Client: Here is my target, the magnesium and cobalt transport protein CorA from Odoribacteraceae: MYEKNDKRRVYWLIDLYLAGKIDDKTFCDEFYYSYGLEMDGSTLTKLEREVFDVLDIVTGRFSFVEEEDPEIRKAFFDKKDLCYTIIEAKRSFEKQKNLMTDPYSY

And here is my starting minibinder: SREIEEYFRTEEGQKIGRNILRALKNGEPDIFAGLLKAAARAMDLDSLDEDEVLRVLERIDSDLYRAILAP

Co-folded model of the target and the binder:
């Protein structure tokens, strides 16, 4: 649908993941192909840069298996961390959208 | 170090490598050590030399290296 360098692709991936249409691995890989490899940061707002940077850290350190070595486990995120981060990304963007449509603006 | 370079050129290695650089930039020694240990295990090595890894990461992608470690 969207090209990998289009920031709208990240919003689309977030919605697909939260709808259960793609799994953890697909989200992490496809996010990396867009934000990690192709996207020009100059097209991003300050909030987008902050949120996408957090997503990049979490997806890039995501463990697809339960890690038994505690030294390694400290360096990686699990599914709970990934889900939380994606949900918080969505909430951050919805919060900003609601502020921009201030109900007291006449 | 040819094996080290080969690993860090893989997709997994690219992700691990840039997070090693972030952990170094941010002063996160437990995360840094854990990422190095994970990379060593993936290469079936007991450990990795930190300076050799950083030299490999700079050689593979010097623009990313500078972008992450810049002040």
């Amino acid at each position: 649908m969207y090209e990998k360098n289009d920031k709208r692709r990240v919003y689309w991936l977030i919605d697909l993941y939260l709808a259960g249409k793609i799994d953890d691995k697909t989200f992490c890989d496809e996010f990396y192909y867009s934000y990690g490899l192709e996207m020009d940061g100059s097209t991003l707002t300050k909030l987008e840069r902050e949120v996408f940077d957090v997503l990049d850290i979490v997806t890039g350190r995501f463990s697809f298996v339960e890690e038994e070595d505690p030294e390694i486990r400290k360096a990686f995120f699990d599914k709970k961390d990934l889900c939380y981060t994606i949900i918080e990304a969505k909430r951050s963007f919805e919060k900003q959208k609601n502020l921009m449509t201030d109900p007291y603006s006449y | 170090s040819r094996e080290i370079e080969e690993y860090f050129r893989t997709e997994e290695g690219q992700k691990i490598g840039r997070n090693i650089l972030r952990a170094l930039k941010n002063g996160e020694p437990d995360i840094f050590a854990g990422l190095l240990k994970a990379a060593a295990r993936a290469m079936d090595l007991d450990s990795l030399d930190e300076d050799e890894v950083l030299r490999v990461l700079e050689r593979i992608d010097s623009d990313l290296y500078r972008a992450i470690l810049a002040p």

Where do they meet?

Consultant: The binder's helix 2 lies against the target's Asp29, Tyr32, Tyr33, Asp56 and Ile57, while helix 3 faces the target's Glu67, Asp69, Glu71, Ile72 and Ala75. Both helices reach target Arg61 and Phe76. All structures and outcomes here come from computation rather than experiment. Each variant is compared with the parent, meaning the best design so far, and mutations are always in the binder.

Client: What does Glu11 to Gln do?

Consultant: It ranks about the same, so the parent stays. Glu11, in helix 2, rests against the target's Tyr32 and Tyr33 and hydrogen-bonds to the latter, but sits near the like charge of target Asp29. Gln replaces that repulsion with a hydrogen bond while losing Tyr33. The gain and loss may cancel.

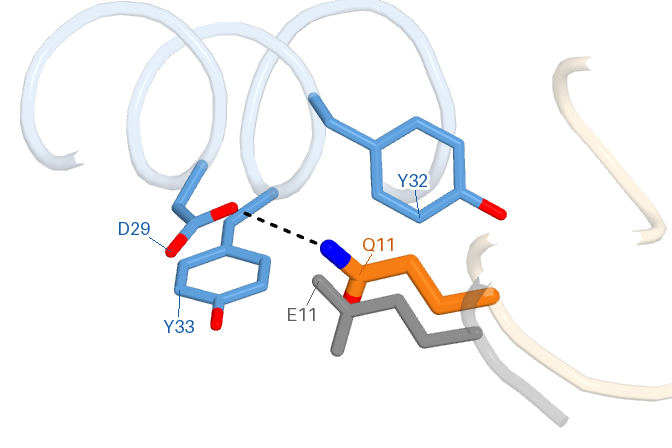
Glu11 to Gln, with the old side chain gray, the new one orange, and target Asp29, Tyr32 and Tyr33 blue. Each close-up shows one of several predicted models, with close polar atoms joined by dashes; the text follows the consensus of the predictions, so the two can differ.

Client: And Arg18 to Glu?

Consultant: The ranking hardly moves, and the mutation is not kept. This helix 2 position loses its salt bridge to target Asp56, and binder Arg22 leaves target Ile57. Binder Asn19 gains a hydrogen bond to the backbone of target Gly60, which may compensate.

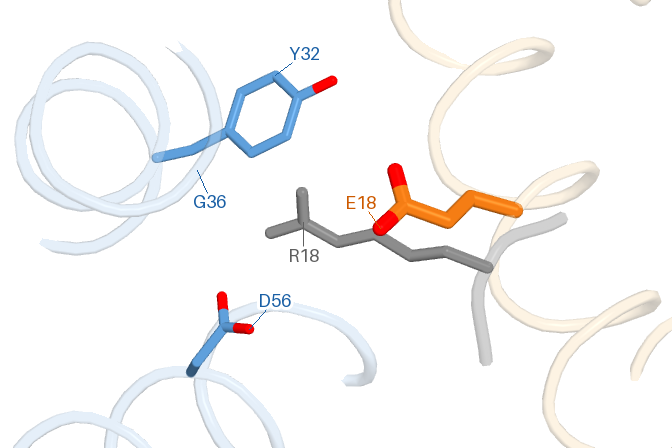
Arg18 to Glu, with target Tyr32, Gly36 and Asp56.

Client: What about Asn19 to Lys with Arg22 to Ala?

Consultant: That pair ranks worse. In helix 2, Lys19 gains a salt bridge to target Asp56 and a hydrogen bond to its backbone, but Ala22 gives up arginine's bridge to that residue and its packing against target Ile57. Contacts with the target's Tyr32, Ile72 and Phe76 are lost elsewhere. Neither mutation can be blamed alone.

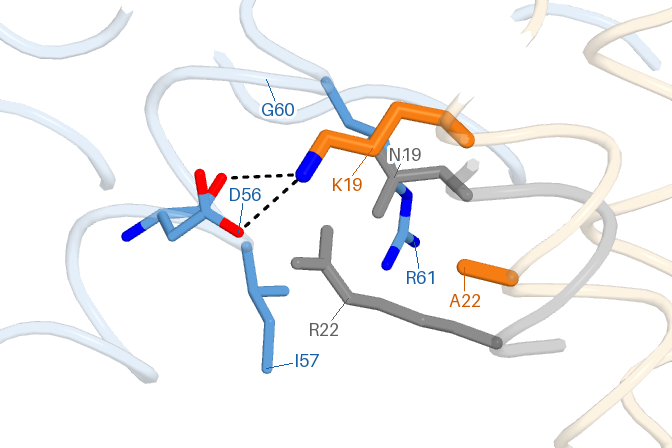
Asn19 to Lys and Arg22 to Ala, with target Asp56, Ile57, Gly60 and Arg61.

Client: How does Lys37 to Tyr fare?

Consultant: Worse than the parent. From helix 3, Lys37 forms salt bridges with the target's Asp69 and Glu71. Tyrosine still lies against target Glu71 and Ile72 but has no charge to offer, which suggests that packing alone serves this acidic patch poorly.

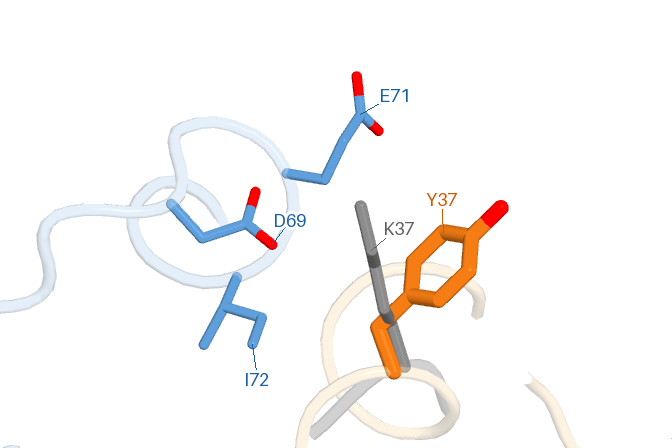
Lys37 to Tyr, with target Asp69, Glu71 and Ile72.

Client: And Gln14 to Asn with Arg18 to Lys?

Consultant: This variant ranks better and becomes the parent. In helix 2, Gln14 only grazes target Tyr32, whereas the shorter Asn hydrogen-bonds to it. Lys18 preserves the salt bridge to target Asp56. The new bond is a plausible contributor, but the mutations arrive together, so the credit cannot be divided.

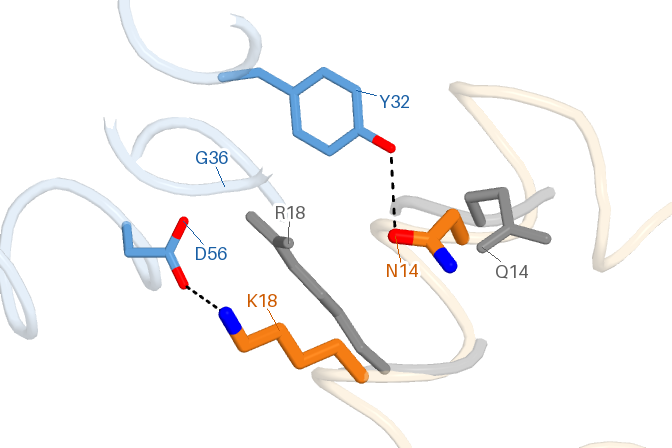
Gln14 to Asn and Arg18 to Lys, with target Tyr32, Gly36 and Asp56.

Client: What happens with Leu35 to Lys?

Consultant: It ranks far worse. Leu35, in helix 3, nestles against the target's Ala75 and Phe76. With lysine, no reliable arrangement of the complex is predicted. The likely cause is the cost of pulling a charged group out of water and against a hydrophobic surface.

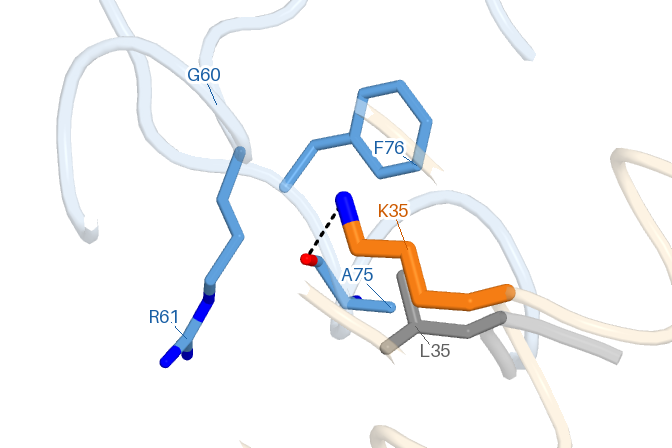
Leu35 to Lys, with target Gly60, Arg61, Ala75 and Phe76.

Client: How about Glu11 to Arg with Lys18 to Met?

Consultant: Together they rank far worse. Arg11 gains a salt bridge to target Asp29 but loses the packing against target Tyr32 and the hydrogen bond to target Tyr33. Met18 cannot bridge to target Asp56, and binder Arg22 slips off target Ile57. Losing position 18's bridge is tolerated in the starting design, so that alone may not explain the drop.

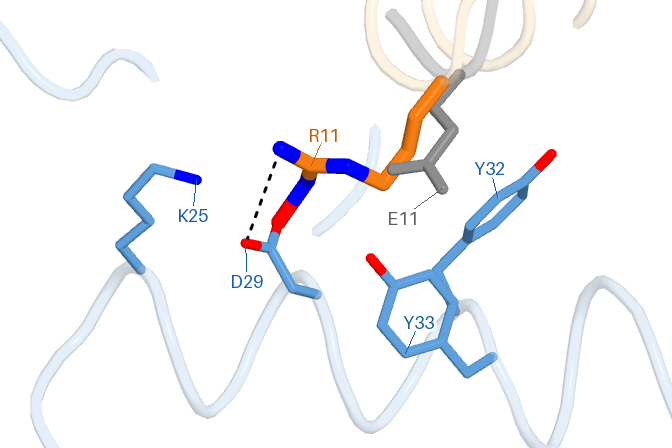
Glu11 to Arg, with target Lys25, Asp29, Tyr32 and Tyr33.

Client: And Glu11 to Asp with Arg41 to Phe?

Consultant: The result is about level with the parent, which stays. Asp11 keeps target Tyr32 but lets go of target Tyr33, and binder Asn14 loses its hydrogen bond. In helix 3, Arg41 bridges to target Glu67 and leans on target Ile72, whereas Phe finds no lasting contact.

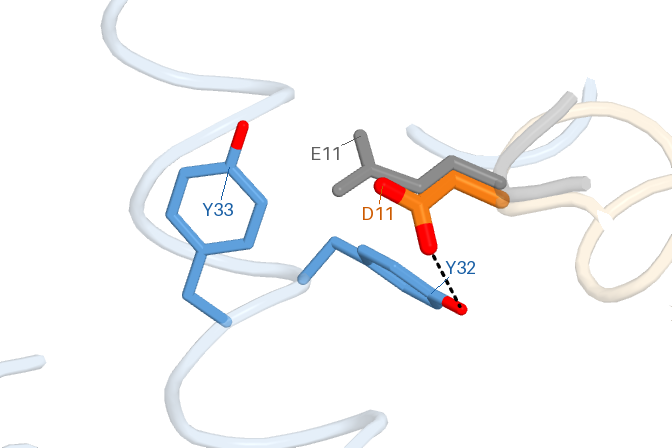
Glu11 to Asp, with target Tyr32 and Tyr33.

Client: What does Glu11 to Asp do alone?

Consultant: It ranks better and joins Asn14 and Lys18 in the parent. Asp11 gives up target Tyr33 but packs against target Tyr32 and takes over the hydrogen bond to it from binder Asn14. The shorter acid may fit that tyrosine more neatly. This also implies that Arg41 to Phe cancels the benefit in the previous variant.

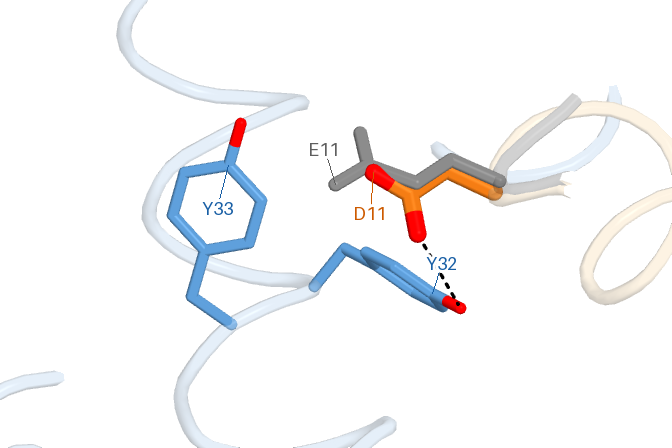
Glu11 to Asp as a single mutation, with target Tyr32 and Tyr33.

Client: What about Ile31 to Asn with Lys37 to Phe?

Consultant: That variant ranks far worse, and its placement on the target is uncertain. In the parent's helix 3, Ile31 lies against target Arg61, and Lys37 pairs with target Asp69 and Glu71. Removing a hydrophobic side chain and a charge together probably undermines this helix's fit, though their shares are unknown.

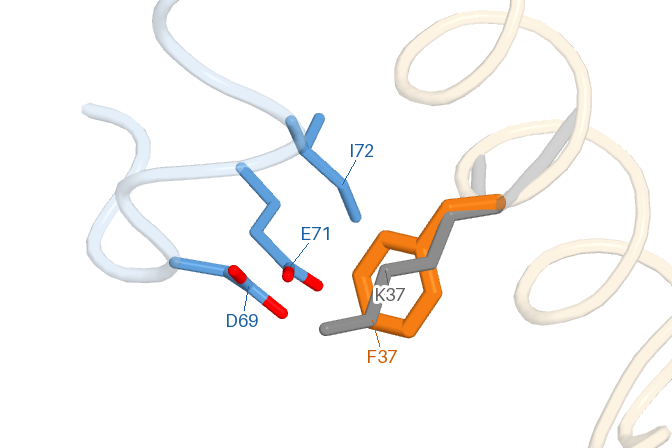
Lys37 to Phe, overlaid on the parent's pose, with target Asp69, Glu71 and Ile72.

Client: And Lys18 to Gln?

Consultant: Glutamine ranks worse. It only brushes target Asp56, where lysine makes a salt bridge, and binder Asp11 loses its hydrogen bond to target Tyr32. Since the starting design tolerates Glu18, the cost may depend on the surrounding residues, including that disturbed bond, as well as on charge.

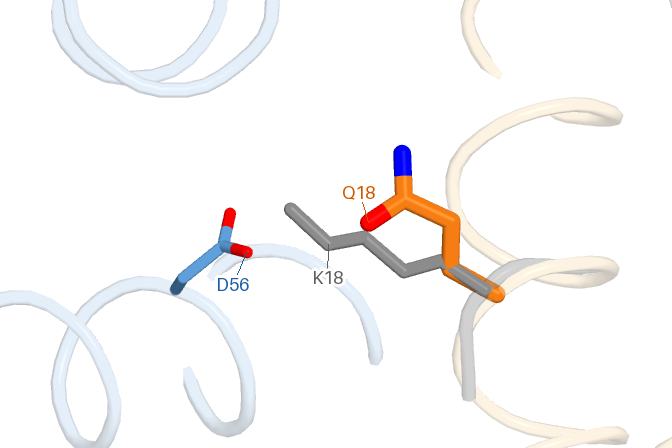
Lys18 to Gln, with target Asp56.

Client: How does Ile16 to Glu turn out?

Consultant: Far worse than the parent. Ile16 reaches from helix 2 to target Phe76, which glutamate scarcely meets. Binder Arg41 also loses its packing against target Ile72. Hydrogen bonds appear elsewhere, but they apparently cannot make up for trading a hydrophobic partner of that ring for an acid.

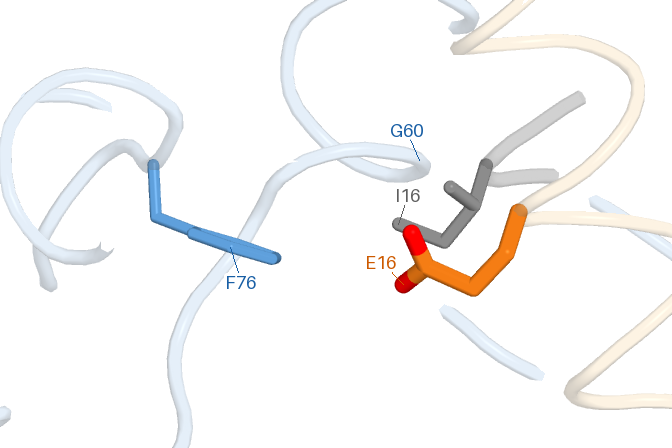
Ile16 to Glu, with target Gly60 and Phe76.

Client: What about Asp11 to Arg?

Consultant: It ranks worse. Arg bridges to target Asp29 and hydrogen-bonds to target Tyr33, while the hydrogen bond to target Tyr32 passes back to binder Asn14. It also approaches the positive charge of target Lys25. That repulsion may outweigh the gains, though the contacts do not settle it.

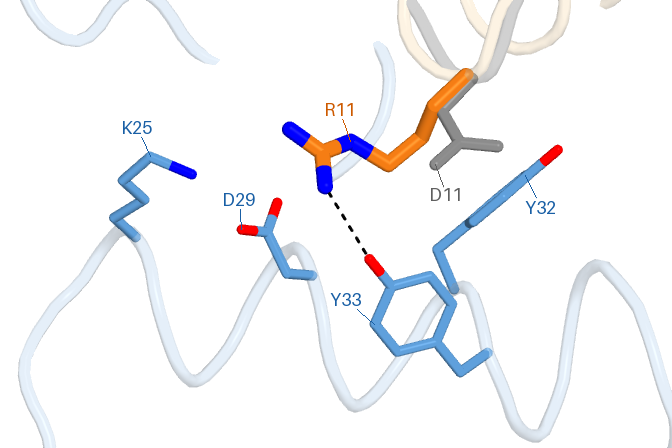
Asp11 to Arg, with target Lys25, Asp29, Tyr32 and Tyr33.

Client: And Lys18 to Arg with Ala38 to Ser?

Consultant: This combination ranks worse. Arg18 keeps the bridge to target Asp56 and touches target Tyr32, which loses its hydrogen bond to binder Asp11. In helix 3, Ala38 sits against target Ile72 and Phe76, and the more polar Ser retains only Phe76. Either mutation could be responsible.

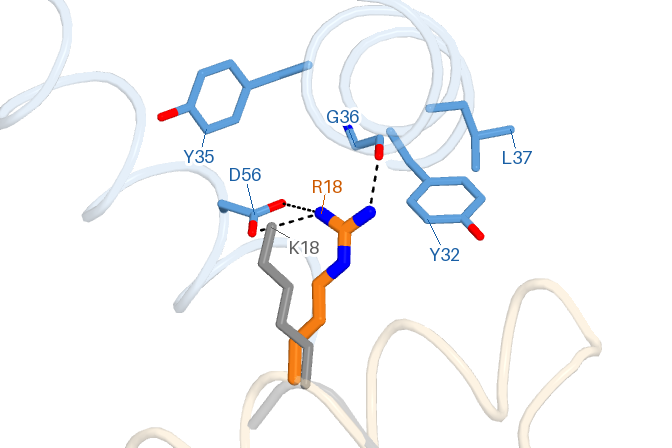
Lys18 to Arg, with target Tyr32, Tyr35, Gly36, Leu37 and Asp56.

Client: What happens with Lys15 to Ile and Lys37 to Tyr?

Consultant: They rank far worse, with no trustworthy model of the complex. In the parent's helix 2, Lys15 bridges to target Asp29 and lies along target Tyr32 and Gly60, so both helices lose a charged anchor. Tyr37 alone does less harm in the starting design, which hints that Lys15 matters too, although the parents differ.

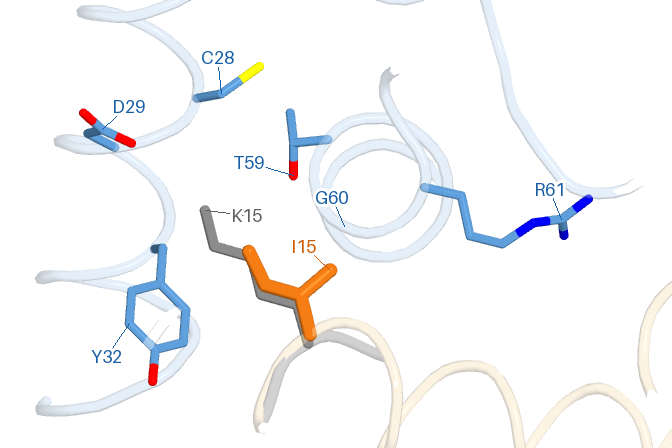
Lys15 to Ile, overlaid on the parent's pose, with target residues including Asp29, Tyr32 and Gly60.

Client: How about Asp11 to Glu with Lys18 to Arg?

Consultant: Restoring those starting residues ranks worse. Glu11 still touches target Tyr32 but lacks aspartate's hydrogen bond to it, and again sits near the negative target Asp29. Arg18 keeps the bridge to target Asp56 and adds contact with Tyr32. This fits the earlier preference for Asp11, though Arg18 may contribute.

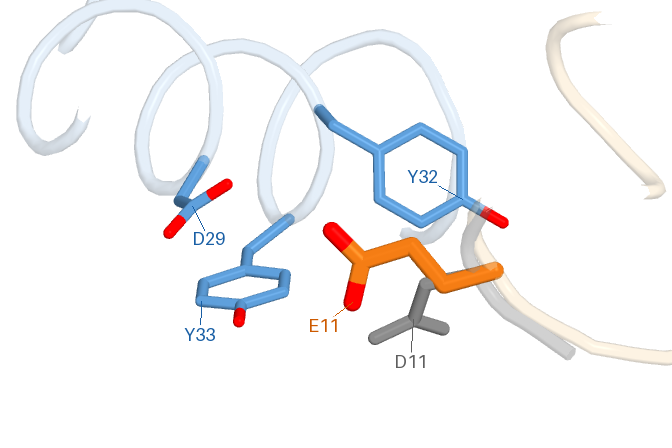
Asp11 to Glu, with target Asp29, Tyr32 and Tyr33.

Client: And Ala38 to Asp with Arg41 to Trp?

Consultant: The ranking is far worse, and the binder cannot be placed with confidence. Asp38 would put a charge where alanine meets target Ile72 and Phe76, while Trp41 would add bulk and forfeit the salt bridge to target Glu67. Both are plausible causes.

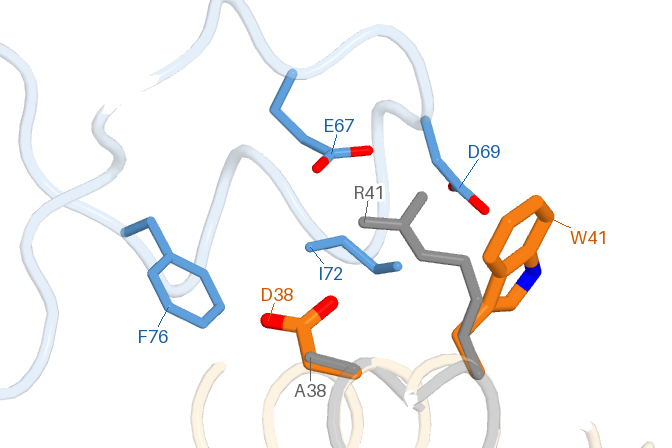
Ala38 to Asp and Arg41 to Trp, overlaid on the parent's pose, with target Glu67, Asp69, Ile72 and Phe76.

Client: What about Asp11 to Leu with Arg22 to Lys?

Consultant: It ranks worse. Leu11 touches the target's Asp29, Tyr32 and Tyr33, but its side chain cannot hydrogen-bond. Lys22 keeps the bridge to target Asp56 but lacks arginine's packing against target Ile57. New contacts from binder Asn14, Lys18 and Asn19 seem not to repay the combined losses.

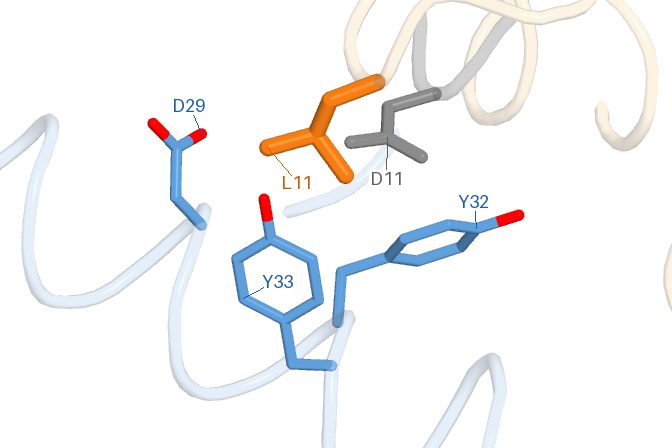
Asp11 to Leu, with target Asp29, Tyr32 and Tyr33.

Client: Which design is best overall?

Consultant: The one carrying Glu11 to Asp, Gln14 to Asn and Arg18 to Lys. It ranks better than the start, and its interface is predicted with confidence: SREIEEYFRTDEGNKIGKNILRALKNGEPDIFAGLLKAAARAMDLDSLDEDEVLRVLERIDSDLYRAILAP

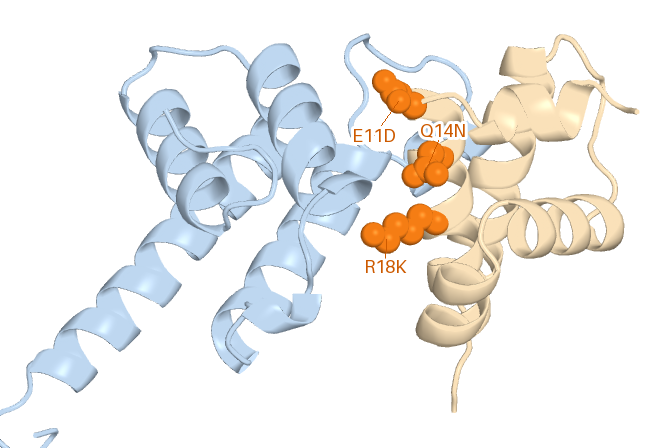
The final complex, with the target pale blue, the binder pale orange, and side chains that differ from the start as orange spheres.

Client: So what does this target want from a binder?

Consultant: The predictions favor a hydrophobic center flanked by positive charges. Binder Ile16, Leu35 and the small Ala38 cover target Phe76 and its neighbors, while binder Ile31 and Asn19 rest against target Arg61. The case for hydrophobic side chains is clearest at 16 and 35, where single mutations to charged residues rank far worse.

Around that center, binder Lys15 pairs with target Asp29, Lys18 and Arg22 with target Asp56, Lys37 with target Asp69 and Glu71, and Arg41 with target Glu67. Support for positions 15, 19, 22, 31 and 38 comes only from paired mutations, and the value of charge at 18 seems to depend on context. At 11, the predictions prefer a short aspartate that hydrogen-bonds to target Tyr32.

They disfavor charges in the hydrophobic center, aromatic rings in place of Lys37 or Arg41, and longer side chains at 11, even one that adds a salt bridge.